# Antibody substitutions against a bacterial polymerase nucleotidyl transferase domain-containing protein

Target sequence: MLYDVLQEKRDLILKIADDHGIYNVRVFGSVARHEDGPTSDLDLLVEFEKDRSLFDLVRFKQEIEDILGIKVDVVTENAIHWGMKEDVVNGAIQL

Starting antibody Fv, with heavy (HC) and light (LC) chains each numbered sequentially: VH: EVQLVQSGAEVKKPGESLKISCKGSGYSFERKNTGWVRQMPGKGLEWMGIIIYVLDEARYSPSFQGQVTISADKSITTAYLQWSSLKASDTAMYYCARREYDGGYREYELWGQGTLVTVSS VL: DIVMTQTPLSSPVTLGQPASISCRSSQSMNSLDSLLQLSWLQQRPGQPPRLLIYEVSTRASGVPDRFSGSGAGTDFTLKISRVEAEDVGVYYCMQRDYGILTFGGGTKVEIK

Backbone model:
């Protein structure tokens, strides 16, 4: 399962996040529920340092995509639709 | 110094097997996957596939799925491209390439020097 | 599937004169994610390809400032402001899309 790979490579992923000023990296969606299949996206919920931009978010996303060879969606709490926010945040697992 | 060094040129007959290599040096293995590109004589570049080191899995272009095997030996930072049964149409230059990451600024690809594979009766 | 179409196929140029190479993508590249994945490669005769421009317009390390990239949407351009003898070779546009690399067909730059 992809979740087990994320745990094994946790230090690498968090180092990449730190390079882009990204922290509080959490997993949500099908991977967090252990329901992922071969075509599942990886959904990450993150926070930014104050002085970071959308470029940092997209570059972090792309670097993780390159390493894992899968589509990655990276969002912040403020970007989550209000009707889904509580479920996403409460279901998210700290990486 | 980051380098990709490929194995030497090969002259083969149809039906023979072959395994060529691409050895990396001077870089962090964990952040950089290795891809393979074919260039047929007088033609352009074709993406064949990539080894995903953290998953120990290869991903293939649809055109090359089932035609080649991409693998790696992480302990010696080496990627491999392998045929079980070569065809004359496999005659080409084969390059390995890998992404370079610089802490938030993406440089694209380092390229190996190429391995010429000639398959003729 | 994304198709990258390059023109011209061949560009003979007098030394010191400009060259311009076009790349058209079959899919619009207006998102930041898409634009960050558009690159140009240079392949000199008998050599492997090398990265020239990435993220549409950013020169790779060691690339002279006579090379510039631009574009948006479906149309992208590589320009060489003053062609030198060492610029002879084939130039490729390239895009990554979720682990798949797509190359343009190539444009040969040569001295006439």
């Amino acid at each position: 399962m992809l979740y087990d790979v994320l745990q094994e490579k946790r230090d690498l992923i968090l180092k990449i996040a730190d390079d882009h000023g990204i922290y509080n990296v959490r997993v949500f969606g099908s991977v967090a529920r252990h329901e992922d299949g071969p075509t599942s996206d990886l959904d990450l919920l993150v926070e930014f340092e104050k002085d970071r931009s959308l470029f940092d978010l997209v570059r972090f996303k792309q670097e993780i995509e390159d390493i894992l060879g899968i589509k990655v969606d990276v969002v912040t709490e403020n970007a989550i639709h209000w009707g889904m926010k509580e479920d996403v945040v409460n279901g998210a697992i700290q990486l | 110094e980051v380098q990709l060094v490929q194995s030497g040129a090969e002259v083969k007959k149809p039906g023979e097997s072959l395994k060529i290599s691409c050895k990396g040096s001077g870089y962090s293995f964990e952040r950089k996957n290795t891809g393979w590109v074919r260039q047929m004589p007088g033609k352009g570049l074709e993406w064949m596939g990539i080894i995903i080191y953290v998953l120990d899995e290869a991903r293939y272009s649809p055109s090359f799925q089932g035609q080649v095997t991409i693998s790696a030996d992480k302990s010696i930072t080496t990627a491999y491209l392998q045929w079980s049964s070569l065809k004359a149409s496999d005659t080409a230059m084969y390059y390995c390439a890998r992404r370079e990451y610089d802490g938030g600024y993406r440089e694209y690809e380092l390229w190996g020097q190429g391995t010429l594979v000639t398959v003729s009766s | 599937d994304i198709v990258m179409t390059q023109t011209p196929l061949s560009s003979p140029v007098t030394l010191g004169q400009p060259a311009s190479i076009s790349c058209r993508s079959s899919q619009s590249m207006n998102s930041l994610d898409s634009l960050l994945q558009l690159s140009w490669l240079q392949q000199r005769p008998g050599q492997p390809p090398r990265l020239l421009i990435y993220e549409v317009s950013t020169r790779a390390s060691g690339v002279p400032d006579r090379f510039s990239g631009s574009g948006a949407g479906t149309d992208f351009t590589l320009k060489i402001s003053r062609v030198e003898a060492e610029d002879v070779g084939v130039y490729y546009c390239m895009q990554r899309d979720y682990g798949i690399l797509t190359f343009g067909g190539g444009t040969k730059v040569e001295i006439k």

All structures and outcomes here are computed rather than measured, so real binding may differ.

## Trial 1: HC S28D and LC Q37R/Y98R

HC Ser28 makes no stable contact, LC Gln37 rests against target Gln62, and LC Tyr98 against target Glu65 and Lys71. What happens when all three become charged?

Result: The combination is predicted to boost binding and becomes the parent. LC Arg37 keeps the Gln62 contact and forms a salt bridge with target Glu65, despite nearby Lys61. HC Asp28 grazes target Leu12, and LC Arg98 has no lasting partner. The bridge may help, but no substitution is isolated here.

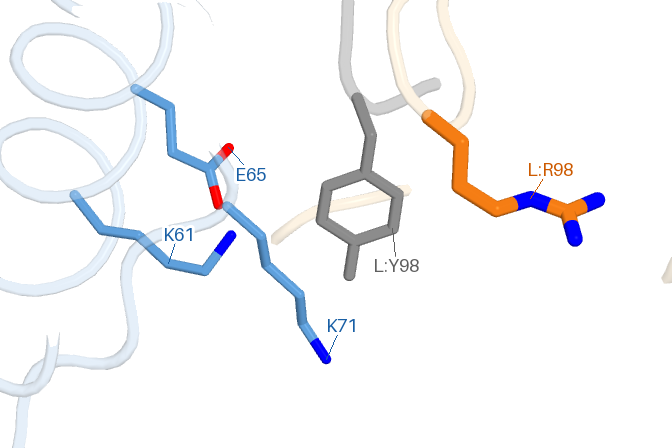
LC Y98R beside target Lys61, Glu65 and Lys71, with the old side chain gray, the new orange and the target blue. The close-ups each come from a single predicted structure, whose polar contacts are dashed; the text follows the consensus of the predictions, so the two can differ.

## Trial 2: HC Y101H and LC D33Y/R37E

HC Tyr101 grazes target Glu63. LC Asp33 and Arg37 pair with target Lys61 and Glu65, respectively. How do histidine, tyrosine and glutamate compare?

Result: This is expected to be a much weaker binder. Both salt bridges vanish, plausibly explaining the loss, although both LC residues hydrogen-bond to target Gln62. HC His101 makes no stable contact.

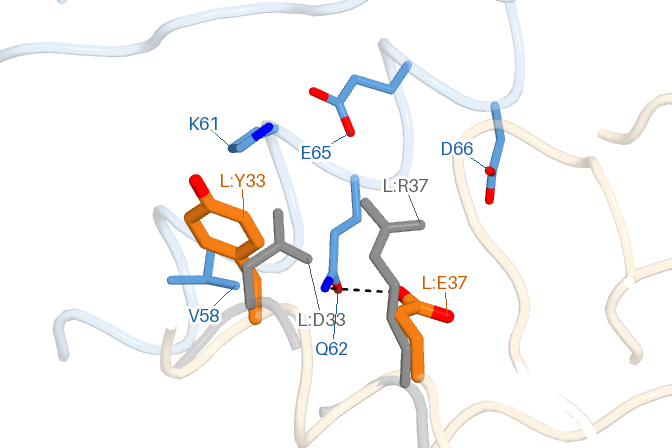
LC D33Y/R37E with target Val58, Lys61, Gln62, Glu65 and Asp66.

## Trial 3: LC D33I

Besides pairing with target Lys61, LC Asp33 touches target Val58 and hydrogen-bonds to Gln62. Does hydrophobic isoleucine suit this spot?

Result: It is predicted to diminish binding sharply. The complex cannot be modelled reliably, leaving the new contacts unknown. Aspartate's polar interactions, which isoleucine's side chain cannot supply, probably matter.

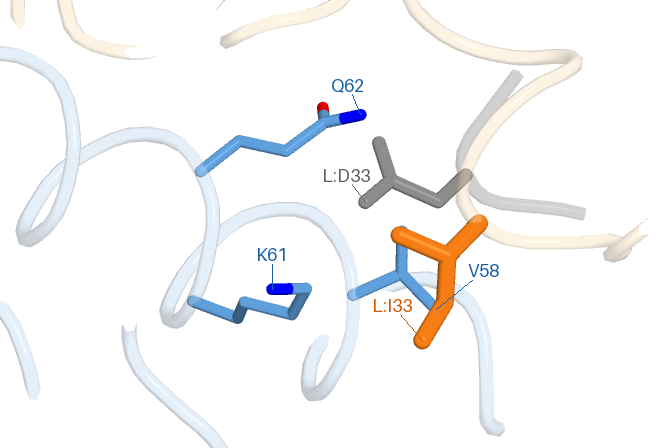
LC D33I with target Val58, Lys61 and Gln62.

## Trial 4: HC Y108R

HC Tyr108, in CDR-H3, has no consistent target contact. Does arginine make a difference?

Result: The variant is expected to be a stronger binder and becomes the parent. HC Arg108 also stays off the target, while HC Tyr105 gains a hydrogen bond to target Arg52. The effect may be indirect, but the contacts do not settle it.

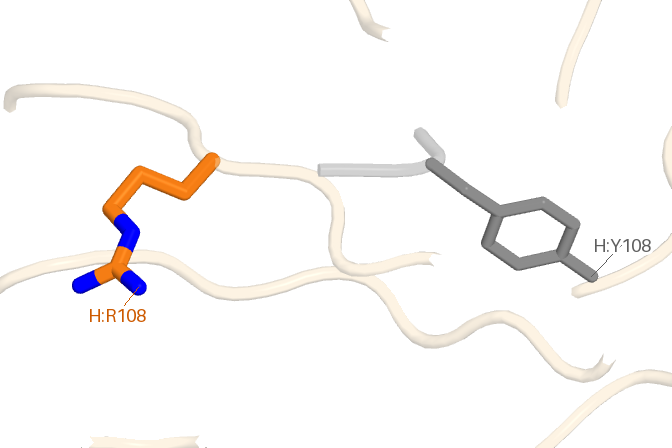
HC Y108R, with the old binder overlaid on the new pose.

## Trial 5: HC R31S

In CDR-H1, HC Arg31 lies against target Leu12 and Ile16 and forms salt bridges with Asp19 and Glu63. What does shortening it to serine do?

Result: Predicted binding is about the same, and the parent stays. HC Ser31 retains only the Leu12 contact. Shifts elsewhere, including HC Val54 reaching target Val5, may compensate.

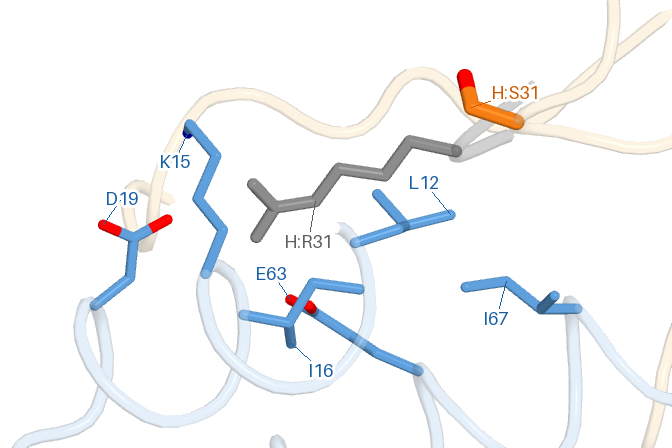
HC R31S with target Leu12, Lys15, Ile16, Asp19, Glu63 and Ile67.

## Trial 6: LC R37L

LC Arg37, in CDR-L1, touches target Gln62 and pairs with Glu65, but sits near positive Lys61. How does uncharged leucine fare?

Result: Leucine is predicted to diminish binding. It touches Gln62 but loses the bridge, suggesting that attraction to Glu65 outweighs repulsion from Lys61.

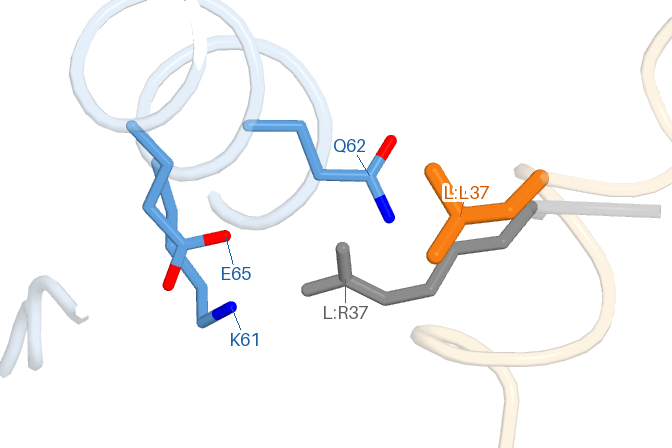
LC R37L with target Lys61, Gln62 and Glu65.

## Trial 7: HC L55Y

HC Leu55, in CDR-H2, leans on target Val5. What does a larger, aromatic residue change?

Result: Expected binding holds level, so the parent is kept. HC Tyr55 retains Val5, touches target Leu68 and bonds to its backbone. Losses elsewhere, including HC Ile52's contact with that leucine, may cancel the gain.

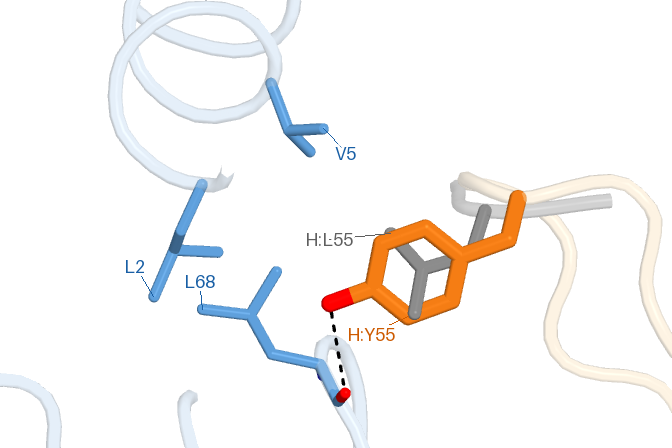
HC L55Y with target Leu2, Val5 and Leu68.

## Trial 8: HC K32S

HC Lys32, in CDR-H1, forms a salt bridge with target Glu63. What follows when serine replaces it?

Result: The substitution is predicted to boost binding and is carried forward. HC Ser32 has no regular partner, and HC Tyr105 loses its bond to target Arg52. These lost contacts do not explain the improvement.

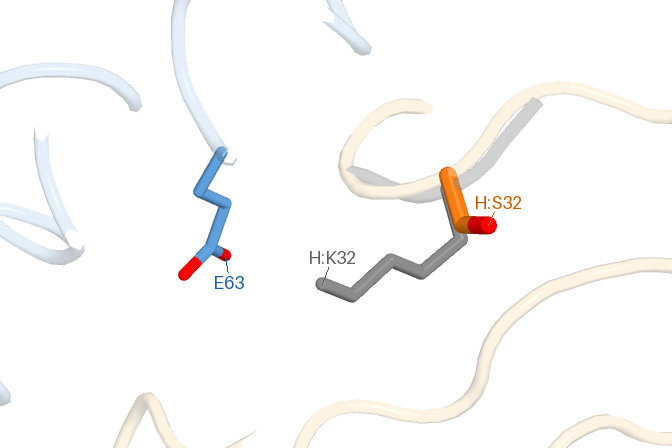
HC K32S with target Glu63.

## Trial 9: HC E30R/Y101P and LC G99A

HC Glu30 pairs with target Lys9. HC Tyr101 touches target Glu63 and, like the LC Gly99 backbone, hydrogen-bonds to target Asp66. How do arginine, proline and alanine perform?

Result: A far weaker binder is expected. HC Arg30 only brushes target Leu12 and Ile67, HC Pro101 keeps Glu63, and LC Ala99 scarcely reaches Asp66. Losing the bridge and hydrogen bonds probably hurts, though the blame cannot be divided.

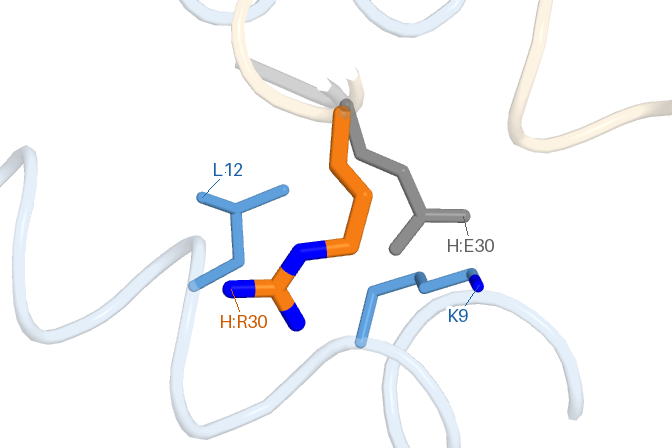
HC E30R with target Lys9 and Leu12.

## Trial 10: HC R59H and LC L36Y/R37T

HC Arg59 bonds to the backbone of target Gly69, LC Leu36 covers target Phe55 and Val58, and LC Arg37 pairs with target Glu65. What comes of replacing them together?

Result: The set is predicted to diminish binding greatly. HC His59 and LC Thr37 keep only glancing contacts, while LC Tyr36 meets target Phe55 and Arg59. Judging by trial 6, the missing Glu65 bridge likely contributes.

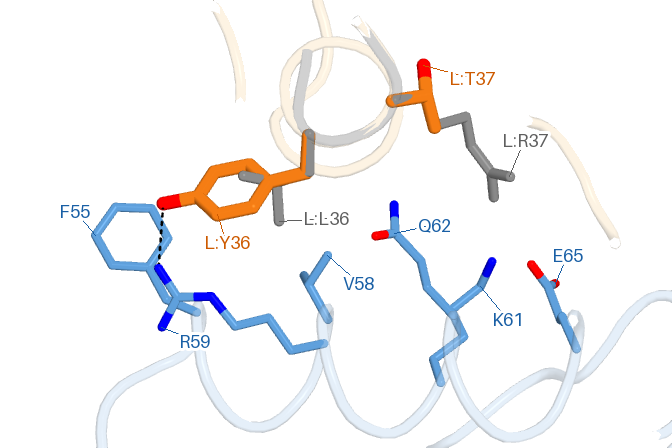
LC L36Y/R37T with target Phe55, Val58, Arg59, Lys61, Gln62 and Glu65.

## Trial 11: HC G104F

The backbone of HC Gly104, in CDR-H3, hydrogen-bonds to target His20. What does adding a ring do?

Result: Predicted binding hardly moves, and the parent remains. HC Phe104 loses the bond, but HC Tyr105 settles against His20, perhaps offsetting it.

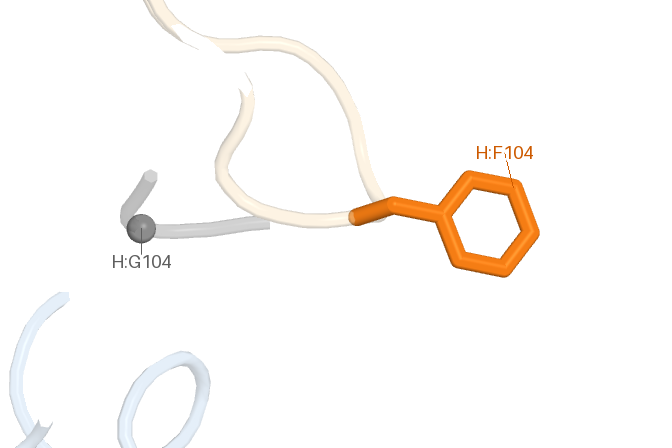
HC G104F, with the old binder superimposed on the new pose.

## Trial 12: HC R106Y

In the same loop, HC Arg106 touches and hydrogen-bonds to target Gln62. How does tyrosine compare?

Result: A comparable binder is expected, and arginine stays. HC Tyr106 makes no lasting contact, so this link to Gln62 appears dispensable.

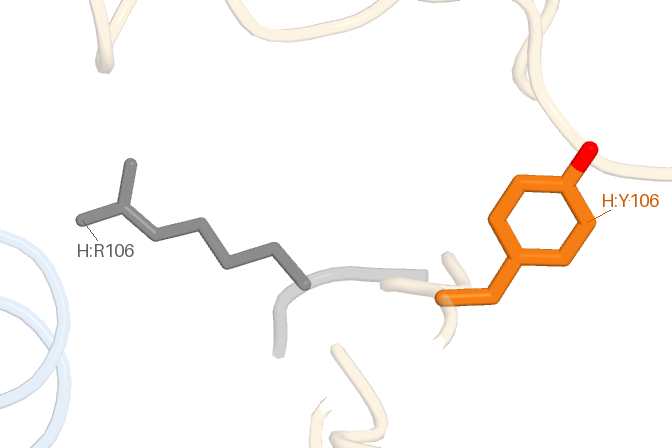
HC R106Y, with the old binder overlaid on the new pose.

## Trial 13: HC N33R

HC Asn33, in CDR-H1, hydrogen-bonds to the backbone of target Asp66 and Ile67. Does long, positive arginine suit the site?

Result: It is predicted to diminish binding severely. HC Arg33 keeps the Asp66 backbone bond and adds a salt bridge there, but the Ile67 bond disappears, as does LC Gly99's bond to Asp66. A compact fit seems to matter more than added charge.

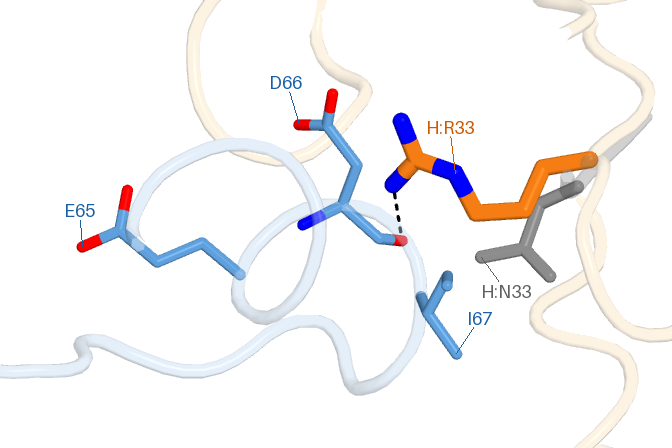
HC N33R with target Glu65, Asp66 and Ile67.

## Trial 14: HC N33D/Y101I and LC L32G

HC Asn33 and Tyr101 both bond to target Asp66, while LC Leu32 nestles against target Leu54, Phe55 and Val58. What do aspartate, isoleucine and glycine bring?

Result: This is expected to be a much weaker binder. The pose shifts, HC Asp33 and LC Gly32 disengage, and HC Ile101 just skims target Glu63. Lost hydrogen bonds and lost hydrophobic packing could both contribute.

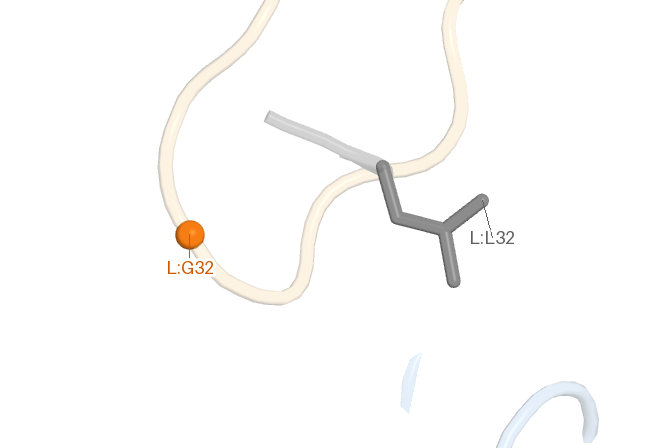
LC L32G, with the old binder superimposed on the new pose.

## Trial 15: LC L32I

LC Leu32, in CDR-L1, covers the target's Leu54, Phe55 and Val58 patch. Does isoleucine's different branching matter?

Result: Predicted binding is essentially unchanged, and the parent stands. LC Ile32 touches the same residues, suggesting that either hydrophobic shape fits.

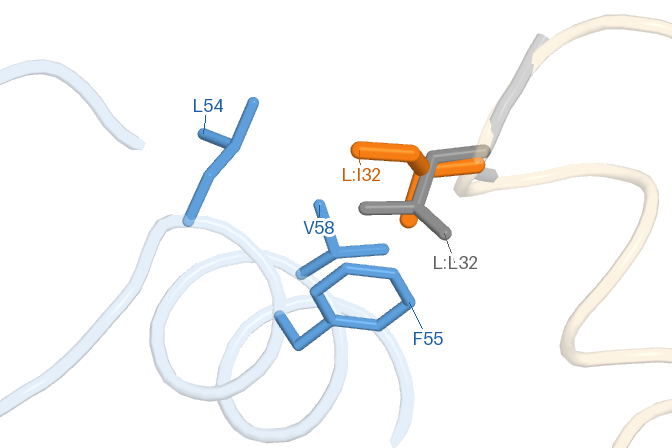
LC L32I with target Leu54, Phe55 and Val58.

## Trial 16: HC V54W/R59T and LC D33Y

HC Val54 touches target Lys9 and Ile67, HC Arg59 bonds to target Gly69, and LC Asp33 pairs with target Lys61. How do two aromatics and a threonine fare?

Result: Together they are predicted to diminish binding substantially. HC Trp54 reaches target Leu2, Val5 and Leu68, while HC Thr59 loses contact. LC Tyr33 bonds to target Glu65 but gives up the Lys61 bridge. Given trial 3, removing the aspartate is probably part of the cost.

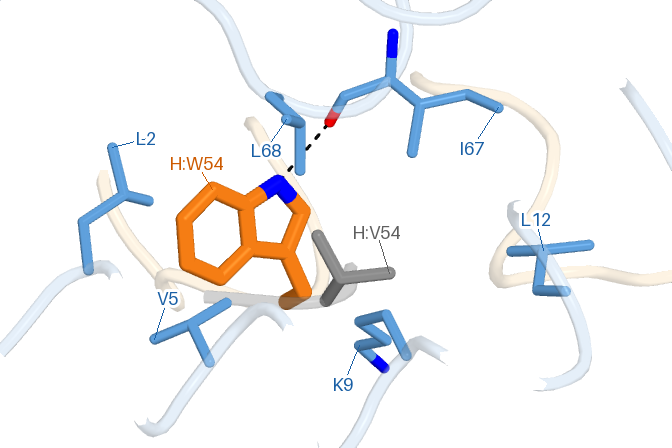
HC V54W with target Leu2, Val5, Lys9, Leu12, Ile67 and Leu68.

## The overall design and what the target wants

The best design comes from trial 8 and carries HC S28D/K32S/Y108R and LC Q37R/Y98R. It is expected to be a far stronger binder than the start, and its interface is modelled with confidence.

Final sequence: VH: EVQLVQSGAEVKKPGESLKISCKGSGYDFERSNTGWVRQMPGKGLEWMGIIIYVLDEARYSPSFQGQVTISADKSITTAYLQWSSLKASDTAMYYCARREYDGGYRERELWGQGTLVTVSS VL: DIVMTQTPLSSPVTLGQPASISCRSSQSMNSLDSLLRLSWLQQRPGQPPRLLIYEVSTRASGVPDRFSGSGAGTDFTLKISRVEAEDVGVYYCMQRDRGILTFGGGTKVEIK

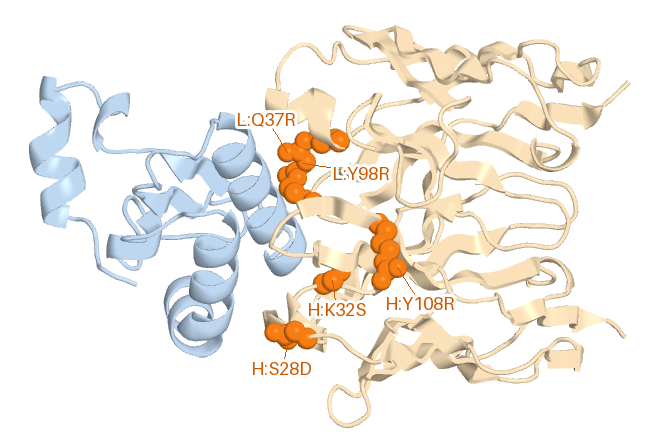
The final complex, with the target pale blue, the binder pale orange and side chains that differ from the start as orange spheres.

The predictions favor complementary charges along one target helix: aspartate at LC 33 for target Lys61, and arginine at LC 37 for target Glu65. They also favor compact, neutral asparagine at HC 33, bonding to the backbone of target Asp66 and Ile67.

Aliphatic residues at LC 32 and 36 appear to suit the patch around target Phe55 and Val58. HC Glu30, Arg59 and Tyr101 also look worth keeping, although the losses at all these positions come from combined substitutions. HC 31, 55, 104 and 106 tolerate the replacements tried, while serine at HC 32 and arginine at HC 108 are preferred without stable target contacts.

The predictions argue against removing the LC salt bridges or placing a long side chain at HC 33, even when the replacement makes new contacts.